A nanobody against an ApaG domain protein

A tyrosine on one of the target's strands lay at the heart of the modelled site, with small hydrophobic side chains nearby and polar loops at the edge. The target was an ApaG domain-containing protein from Verrucomicrobiota, possibly just one domain of it, and the binder was a 112-residue nanobody. All structures and binding outcomes described here came from computation, and none was measured.

Target sequence: MASVTGPTPLVLANVQPTGKELPGLRVTVDKVVHHRDVNFPPETPHAFVYFLTISNLSQETVKLLGRKWIIRAPDGTIEIVEGDGIVGETPTLPPGEKFSYNSYHLAGGPLTAEGSFHGTTQSGERIYTRIPVFALTPPSDPS

Starting nanobody: EVQLVESGGGLVQAGGSLRLSCVASGITLGTPFLAWYRQPPGNERDWVATIGNDRTHYADSVKGRFTVSRDNAKNTLYLQMNSLEPEDTATYYCWDIENKIWGQGTLVTVSS

Numbering is sequential along each chain and follows no antibody scheme. In the starting model, that tyrosine, target Tyr104, was surrounded by binder Phe33 from CDR1 and Thr50, Arg55 and His57 from CDR2. In CDR3, Trp95 and Ile97 rested against target His35, while framework residues met the target loop from Asp37 to Pro41. Each candidate was made by substitution in the current lead, the best nanobody up to that point.

Changing glycine 52 to tyrosine gave a candidate that scored far below the starting design. This CDR2 glycine had only grazed target Tyr104, and with tyrosine in its place the nanobody could not be positioned reliably. One inference was that the loop had no room for a ring there.

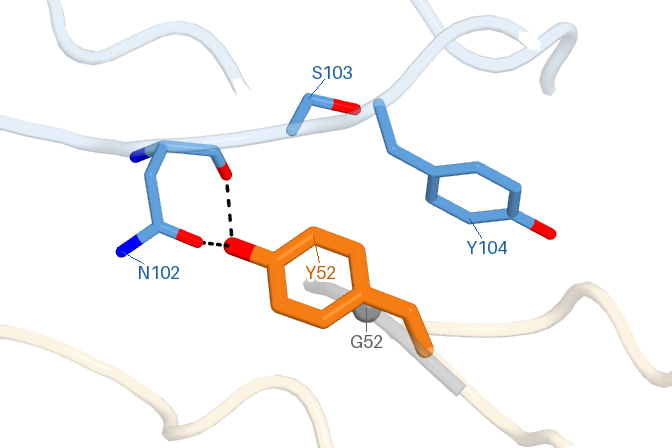
Glycine 52 to tyrosine, with the old residue in gray, the new one in orange, and target Asn102, Ser103 and Tyr104 in blue. Dashes in these pictures mark polar contacts in a single prediction; the text goes by what most predictions agree on, which may be fewer bonds.

With arginine 55 changed to tyrosine, the nanobody was expected to be a much weaker binder. The CDR2 arginine had lain against target Tyr104 and hydrogen-bonded to its backbone; the variant had no dependable pose. A rigid ring probably could not reproduce the reach of a flexible chain tipped with hydrogen-bond donors.

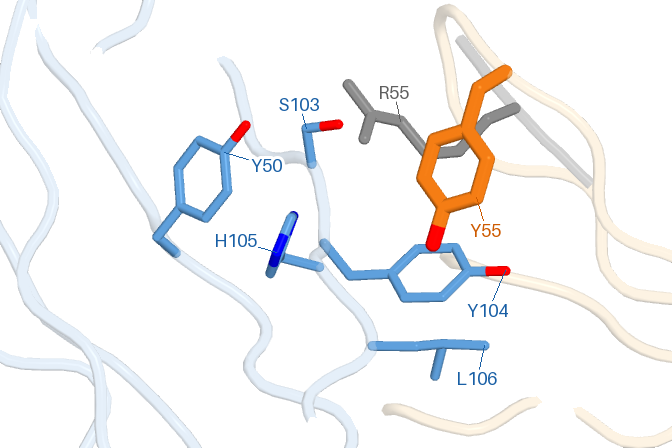
Arginine 55 to tyrosine, near target Tyr50, Tyr104 and His105.

The substitution of glycine 52 to histidine was inferior by the score. Glycine's faint contact with target Tyr104 gave way to an uncertain binding mode. The penalty was smaller than with tyrosine, though even this more compact ring may have crowded CDR2.

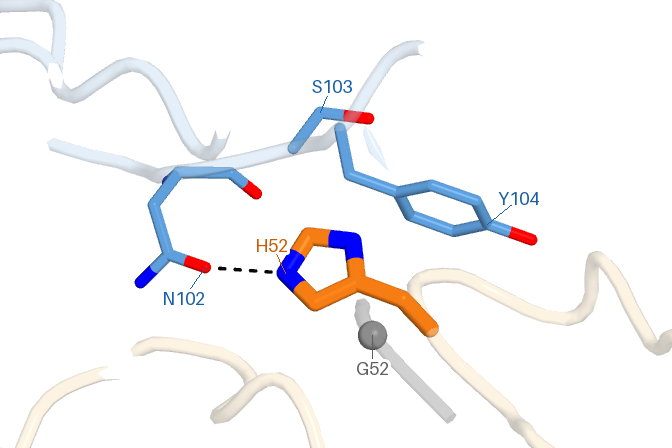
Glycine 52 to histidine, beside target Asn102, Ser103 and Tyr104.

A candidate combining phenylalanine 33 to tyrosine, tryptophan 95 to glutamine and isoleucine 97 to leucine scored far below the current lead. Binder Phe33 had touched target Ala47, Val49 and Tyr104, and both CDR3 residues had leaned on target His35. No trustworthy complex emerged. A hydroxyl on a hydrophobic patch or the loss of a ring against histidine could have hurt, but the effects were not separated.

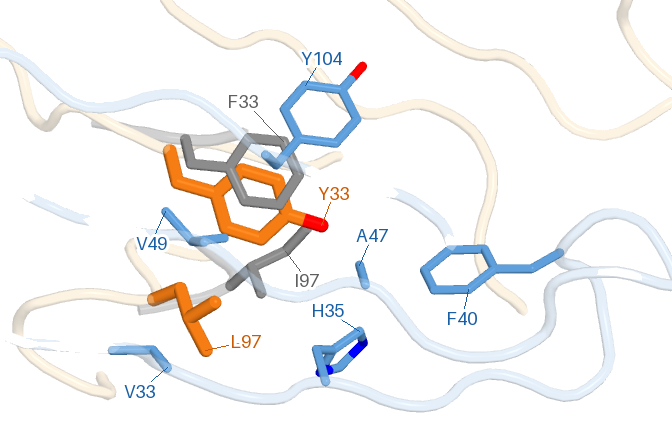
Phenylalanine 33 to tyrosine and isoleucine 97 to leucine, with target His35, Ala47, Val49 and Tyr104.

Taking glycine 52 to phenylalanine was expected to make a much weaker binder. Where glycine had sat lightly beside target Tyr104, the new ring's contacts could not be established. Phenylalanine lacks tyrosine's hydroxyl, so bulk seemed a likelier problem than polarity.

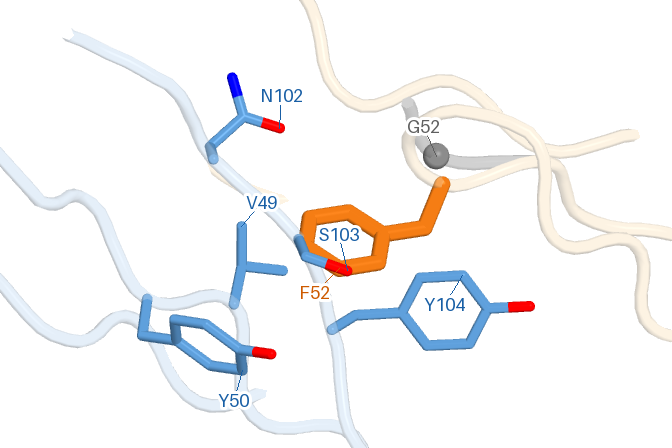
Glycine 52 to phenylalanine, laid onto the earlier design's pose near target Val49, Tyr50 and Tyr104.

Together, phenylalanine 33 to leucine, asparagine 53 to valine and tryptophan 95 to phenylalanine scored below the starting design, which remained the current lead. In CDR2, Asn53 had touched target Val87 and hydrogen-bonded to the side chain and backbone of target Asn102. Valine's side chain cannot make such bonds, and the other substitutions shrank residues facing target Val49 and His35. Without a reliable pose, the cause stayed open.

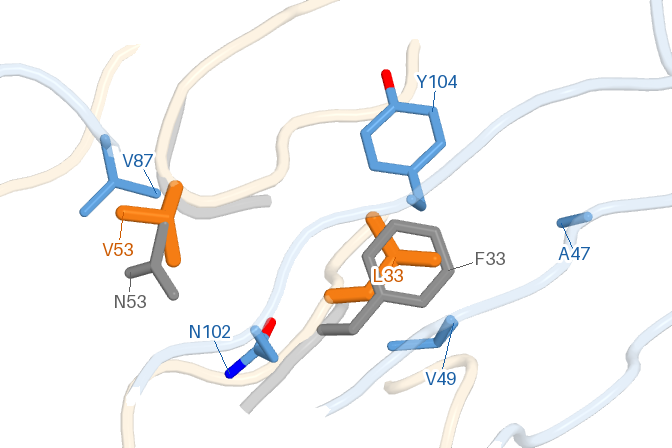
Phenylalanine 33 to leucine and asparagine 53 to valine, with target Val49, Val87, Asn102 and Tyr104.

The combination of phenylalanine 33 to leucine, isoleucine 97 to tryptophan and lysine 100 to aspartate scored above the starting design and became the current lead. Binder Trp97 spread across target Val33, His35 and Val49, where isoleucine had reached only His35. Binder Leu33 kept target Tyr104 but gave up Ala47 and Val49. In CDR3, Lys100 had brushed target His34, and aspartate found no lasting partner.

Hydrogen bonds also appeared from binder Thr31, Thr50 and Arg55 to target Asn102, Tyr104 and Tyr50, respectively. The broad tryptophan ring plausibly helped by covering more hydrophobic surface, but the gain belonged to the three substitutions as a set.

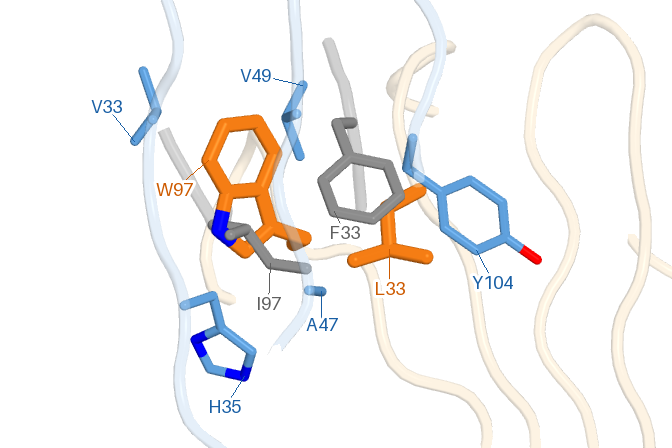
Phenylalanine 33 to leucine and isoleucine 97 to tryptophan, with target Val33, His35, Val49 and Tyr104.

On that background, proline 32 to serine was far inferior by the score. The CDR1 proline had nestled against target Val49 and Asn102. Serine exchanged that packing for a hydrogen bond to Asn102, while binder Thr31 lost its own bond to the same residue. Proline may have supplied both a nonpolar surface and a backbone shape that aimed its neighbor.

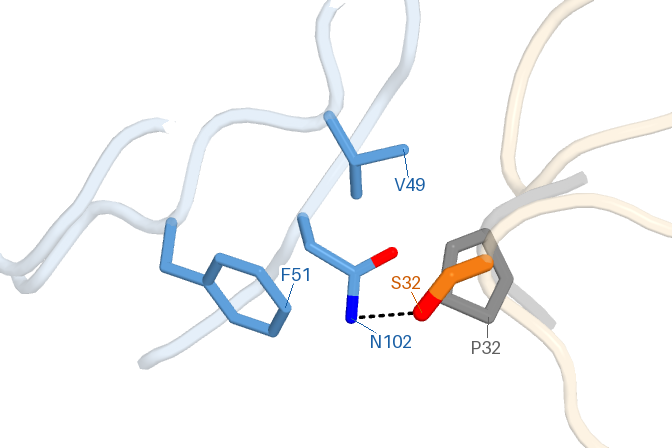
Proline 32 to serine, beside target Val49, Phe51 and Asn102.

Changing proline 32 to methionine, leucine 33 to isoleucine and threonine 56 to isoleucine left a candidate expected to be a much weaker binder. The CDR1 pair had covered target Val49, Asn102 and Tyr104, whereas Thr56 in CDR2 scarcely met the target. The variant's placement was uncertain. Losing proline's rigidity was one possible cause among several.

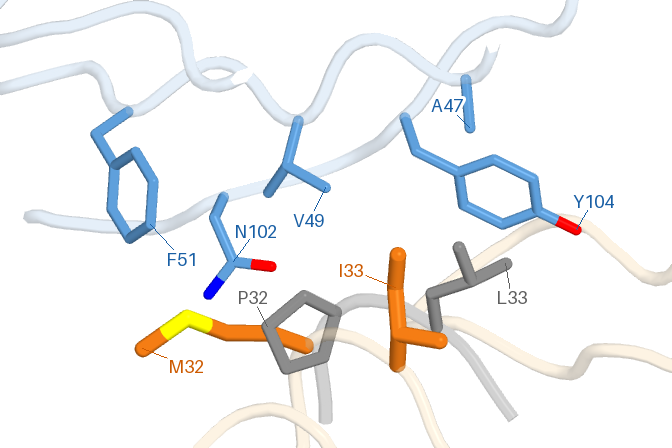
Proline 32 to methionine and leucine 33 to isoleucine, with target Val49, Phe51, Asn102 and Tyr104.

The substitution of histidine 57 to asparagine was superior by the score and was carried forward. Like histidine, this CDR2 asparagine lay against target Tyr104 and Leu106 and hydrogen-bonded to the tyrosine, but its backbone now bonded to Tyr104 as well. The smaller polar side chain may have let the binder's main chain settle closer.

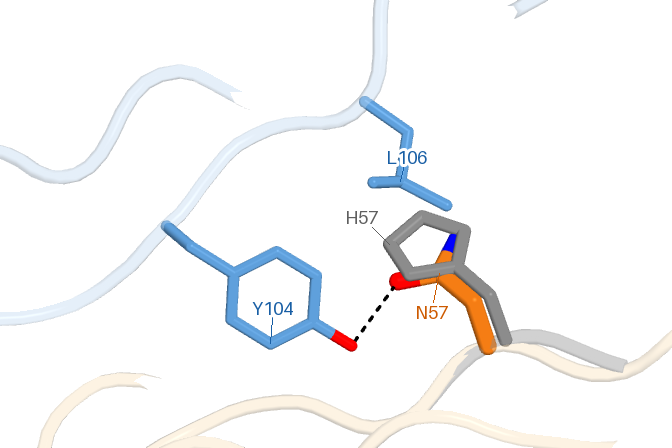
Histidine 57 to asparagine, next to target Tyr104 and Leu106.

With proline 32 changed to isoleucine, the candidate scored below the current lead. Isoleucine preserved the packing that proline now had with target Val49, Phe51 and Asn102, and binder Trp47 gained a main-chain hydrogen bond with target Asn39. However, binder Thr31 lost its bond to target Asn102, and the backbone of binder Asn57 released target Tyr104. Hydrophobic contact alone apparently did not replace proline's effect on loop shape.

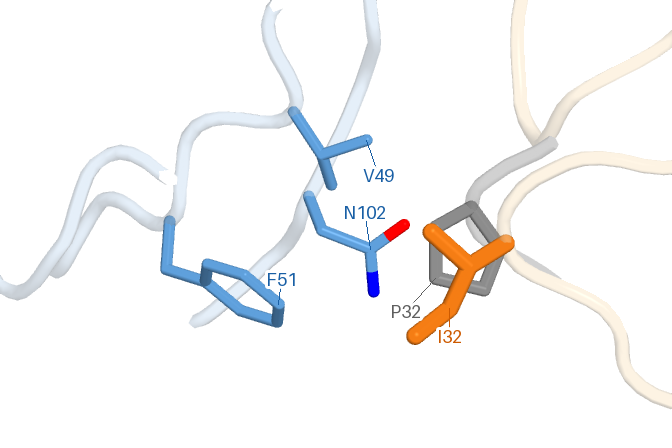
Proline 32 to isoleucine, beside target Val49, Phe51 and Asn102.

A candidate carrying aspartate 54 to isoleucine, arginine 55 to asparagine and threonine 56 to isoleucine, all in CDR2, was expected to be a weaker binder. Binder Ile54 still touched target Val87 but lacked aspartate's hydrogen bond to target Ser103. Binder Asn55 picked up Ser103 and held on to target Tyr104, yet lost arginine's bonds to target Tyr50 and His105. Position 56 stayed marginal, and binder Thr31 let go of target Asn102. The thinner polar network may have explained the decline.

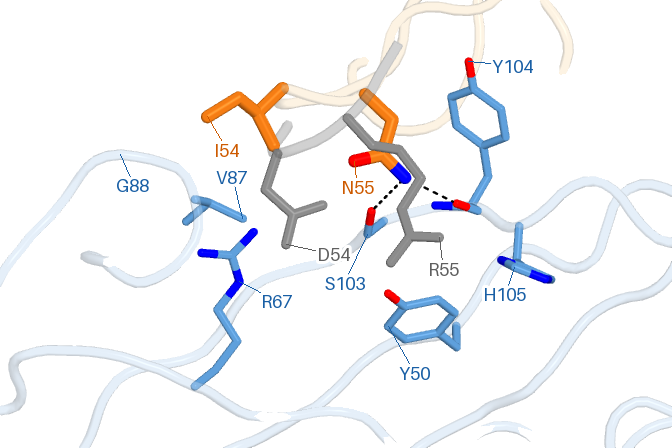
Arginine 55 to asparagine and aspartate 54 to isoleucine, with target Tyr50, Val87, Ser103 and His105.

Made together, leucine 33 to tryptophan, threonine 50 to serine and glycine 52 to threonine were far inferior by the score. All three original residues had bordered target Tyr104, with binder Thr50 hydrogen-bonding to it and also touching target Phe40. No convincing pose was found. Added bulk at binder positions 33 and 52, or the missing methyl at 50, could have spoiled the fit around the tyrosine.

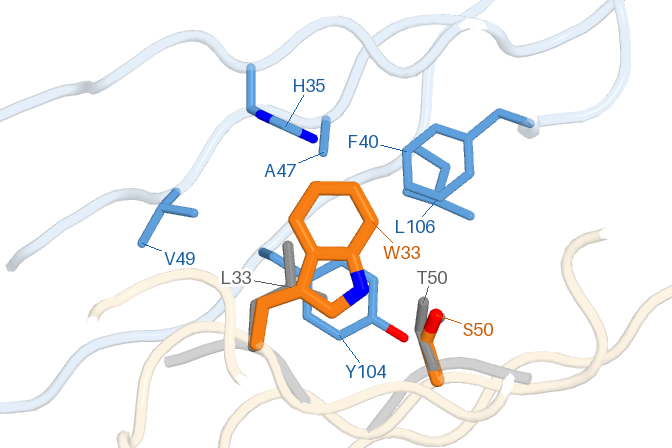
Leucine 33 to tryptophan and threonine 50 to serine, laid onto the earlier design's pose near target Phe40, Val49 and Tyr104.

Isoleucine 51 to tyrosine, asparagine 53 to lysine and aspartate 54 to asparagine jointly scored far below the current lead. Binder Ile51 had hardly reached the target, but Asn53 and Asp54 had both touched target Val87 and bonded to target Asn102 and Ser103, respectively. The new contacts were unresolved. Making CDR2 more positive near target Arg67 might have been unfavorable, although this was not isolated.

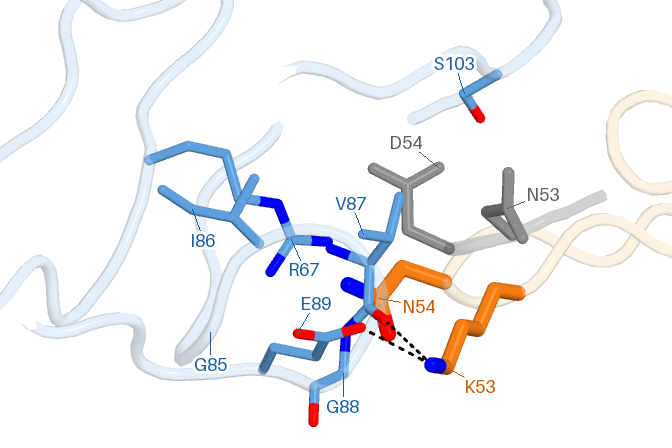
Aspartate 54 to asparagine and asparagine 53 to lysine, with target Arg67, Val87, Glu89 and Ser103.

After the substitution of glycine 52 to leucine, the nanobody was expected to be a much weaker binder. Glycine had still only skimmed target Tyr104, and the variant could not be placed with confidence. An aliphatic side chain thus fared poorly just as the rings had, suggesting a need for glycine's small size or backbone freedom.

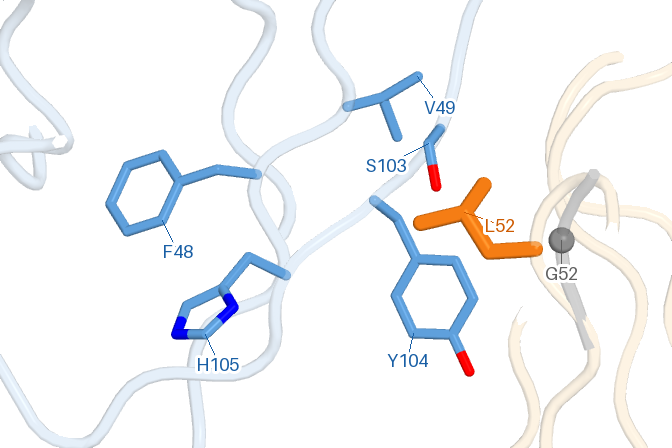
Glycine 52 to leucine, laid onto the earlier design's pose near target Val49, Ser103 and Tyr104.

Combining threonine 31 to serine, asparagine 57 to histidine and tryptophan 97 to leucine proved far inferior by the score. The replaced residues had bonded to target Asn102 and Tyr104 and covered the patch around target His35; the variant gave no reliable complex. Histidine at binder position 57 had already scored below asparagine, so it probably contributed, but the shares of the other substitutions were unknown.

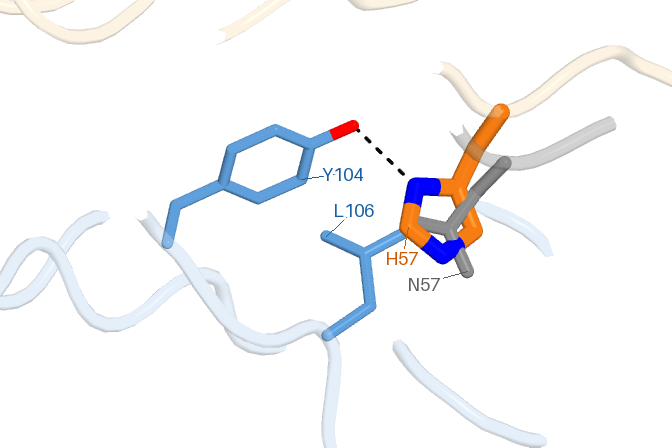
Asparagine 57 to histidine, next to target Tyr104 and Leu106.

The candidate with asparagine 53 to alanine, arginine 55 to lysine and asparagine 57 to leucine scored far below the current lead. The original CDR2 side chains had hydrogen-bonded to target Tyr50, Asn102, Tyr104 and His105. Alanine and leucine have no polar side-chain groups, and lysine keeps arginine's charge without its flat array of donors. That loss was a plausible cause, though the pose was too uncertain to confirm it.

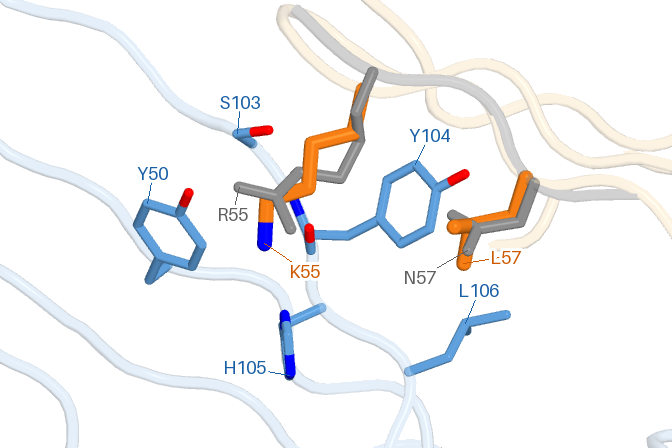
Arginine 55 to lysine and asparagine 57 to leucine, laid onto the earlier design's pose near target Tyr50, Tyr104 and Leu106.

Changing threonine 31 to leucine was expected to give a much weaker binder. The CDR1 threonine had hydrogen-bonded to target Asn102, whereas leucine made no persistent contact. Binder Asp54 gained a salt bridge with target Arg67 but left target Val87. The new charge pair apparently did not make up for losing a small polar partner for Asn102.

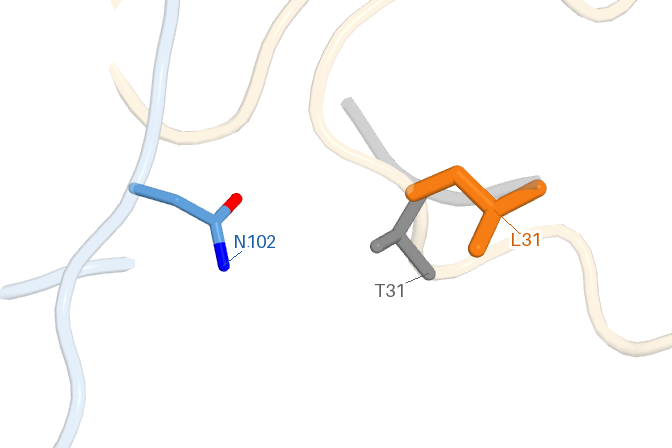
Threonine 31 to leucine, near target Asn102.

The best design overall carried phenylalanine 33 to leucine, histidine 57 to asparagine, isoleucine 97 to tryptophan and lysine 100 to aspartate. It scored far above the starting nanobody, and its interface was predicted with moderate confidence.

Final nanobody: EVQLVESGGGLVQAGGSLRLSCVASGITLGTPLLAWYRQPPGNERDWVATIGNDRTNYADSVKGRFTVSRDNAKNTLYLQMNSLEPEDTATYYCWDWENDIWGQGTLVTVSS

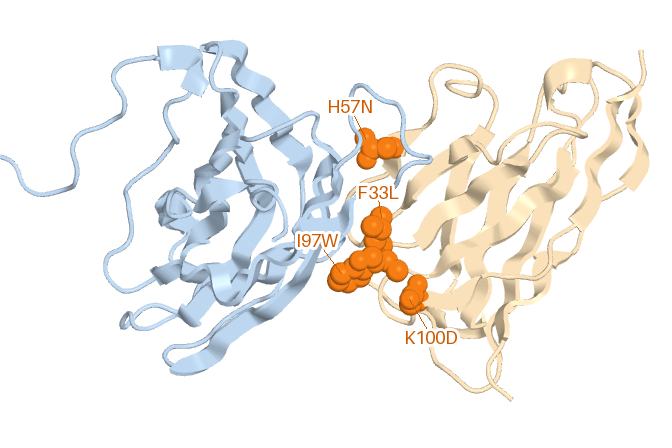
The whole final complex, with the target in pale blue, the binder in pale orange and the side chains that differ from the start as orange spheres.

The predictions favored a binder that enclosed target Tyr104 and hydrogen-bonded along its strand. In CDR2, that meant compact polar residues at Thr50 and Asn57 for the tyrosine, Asn53 and Asp54 for target Asn102 and Ser103, and the long Arg55 reaching target Tyr50 and His105. In CDR1, they favored the hydroxyl of Thr31 beside a rigid Pro32. Binder Leu33 and Trp97, supported only as part of a combination, supplied hydrophobic cover around target Val49, with Trp95 and Trp97 both against target His35. Framework Tyr37, Arg45 and Trp47 held the target loop around Asn39 but were never varied, nor was binder Asp60, which sat near the like charge of target Glu43.

The predictions argued against bulk at binder position 52, replacing Pro32, and exchanging the hydrogen-bonding side chains of CDR1 and CDR2 for hydrophobic ones. They also suggested that a residue making almost no contact, such as binder Gly52, could still be important to keep.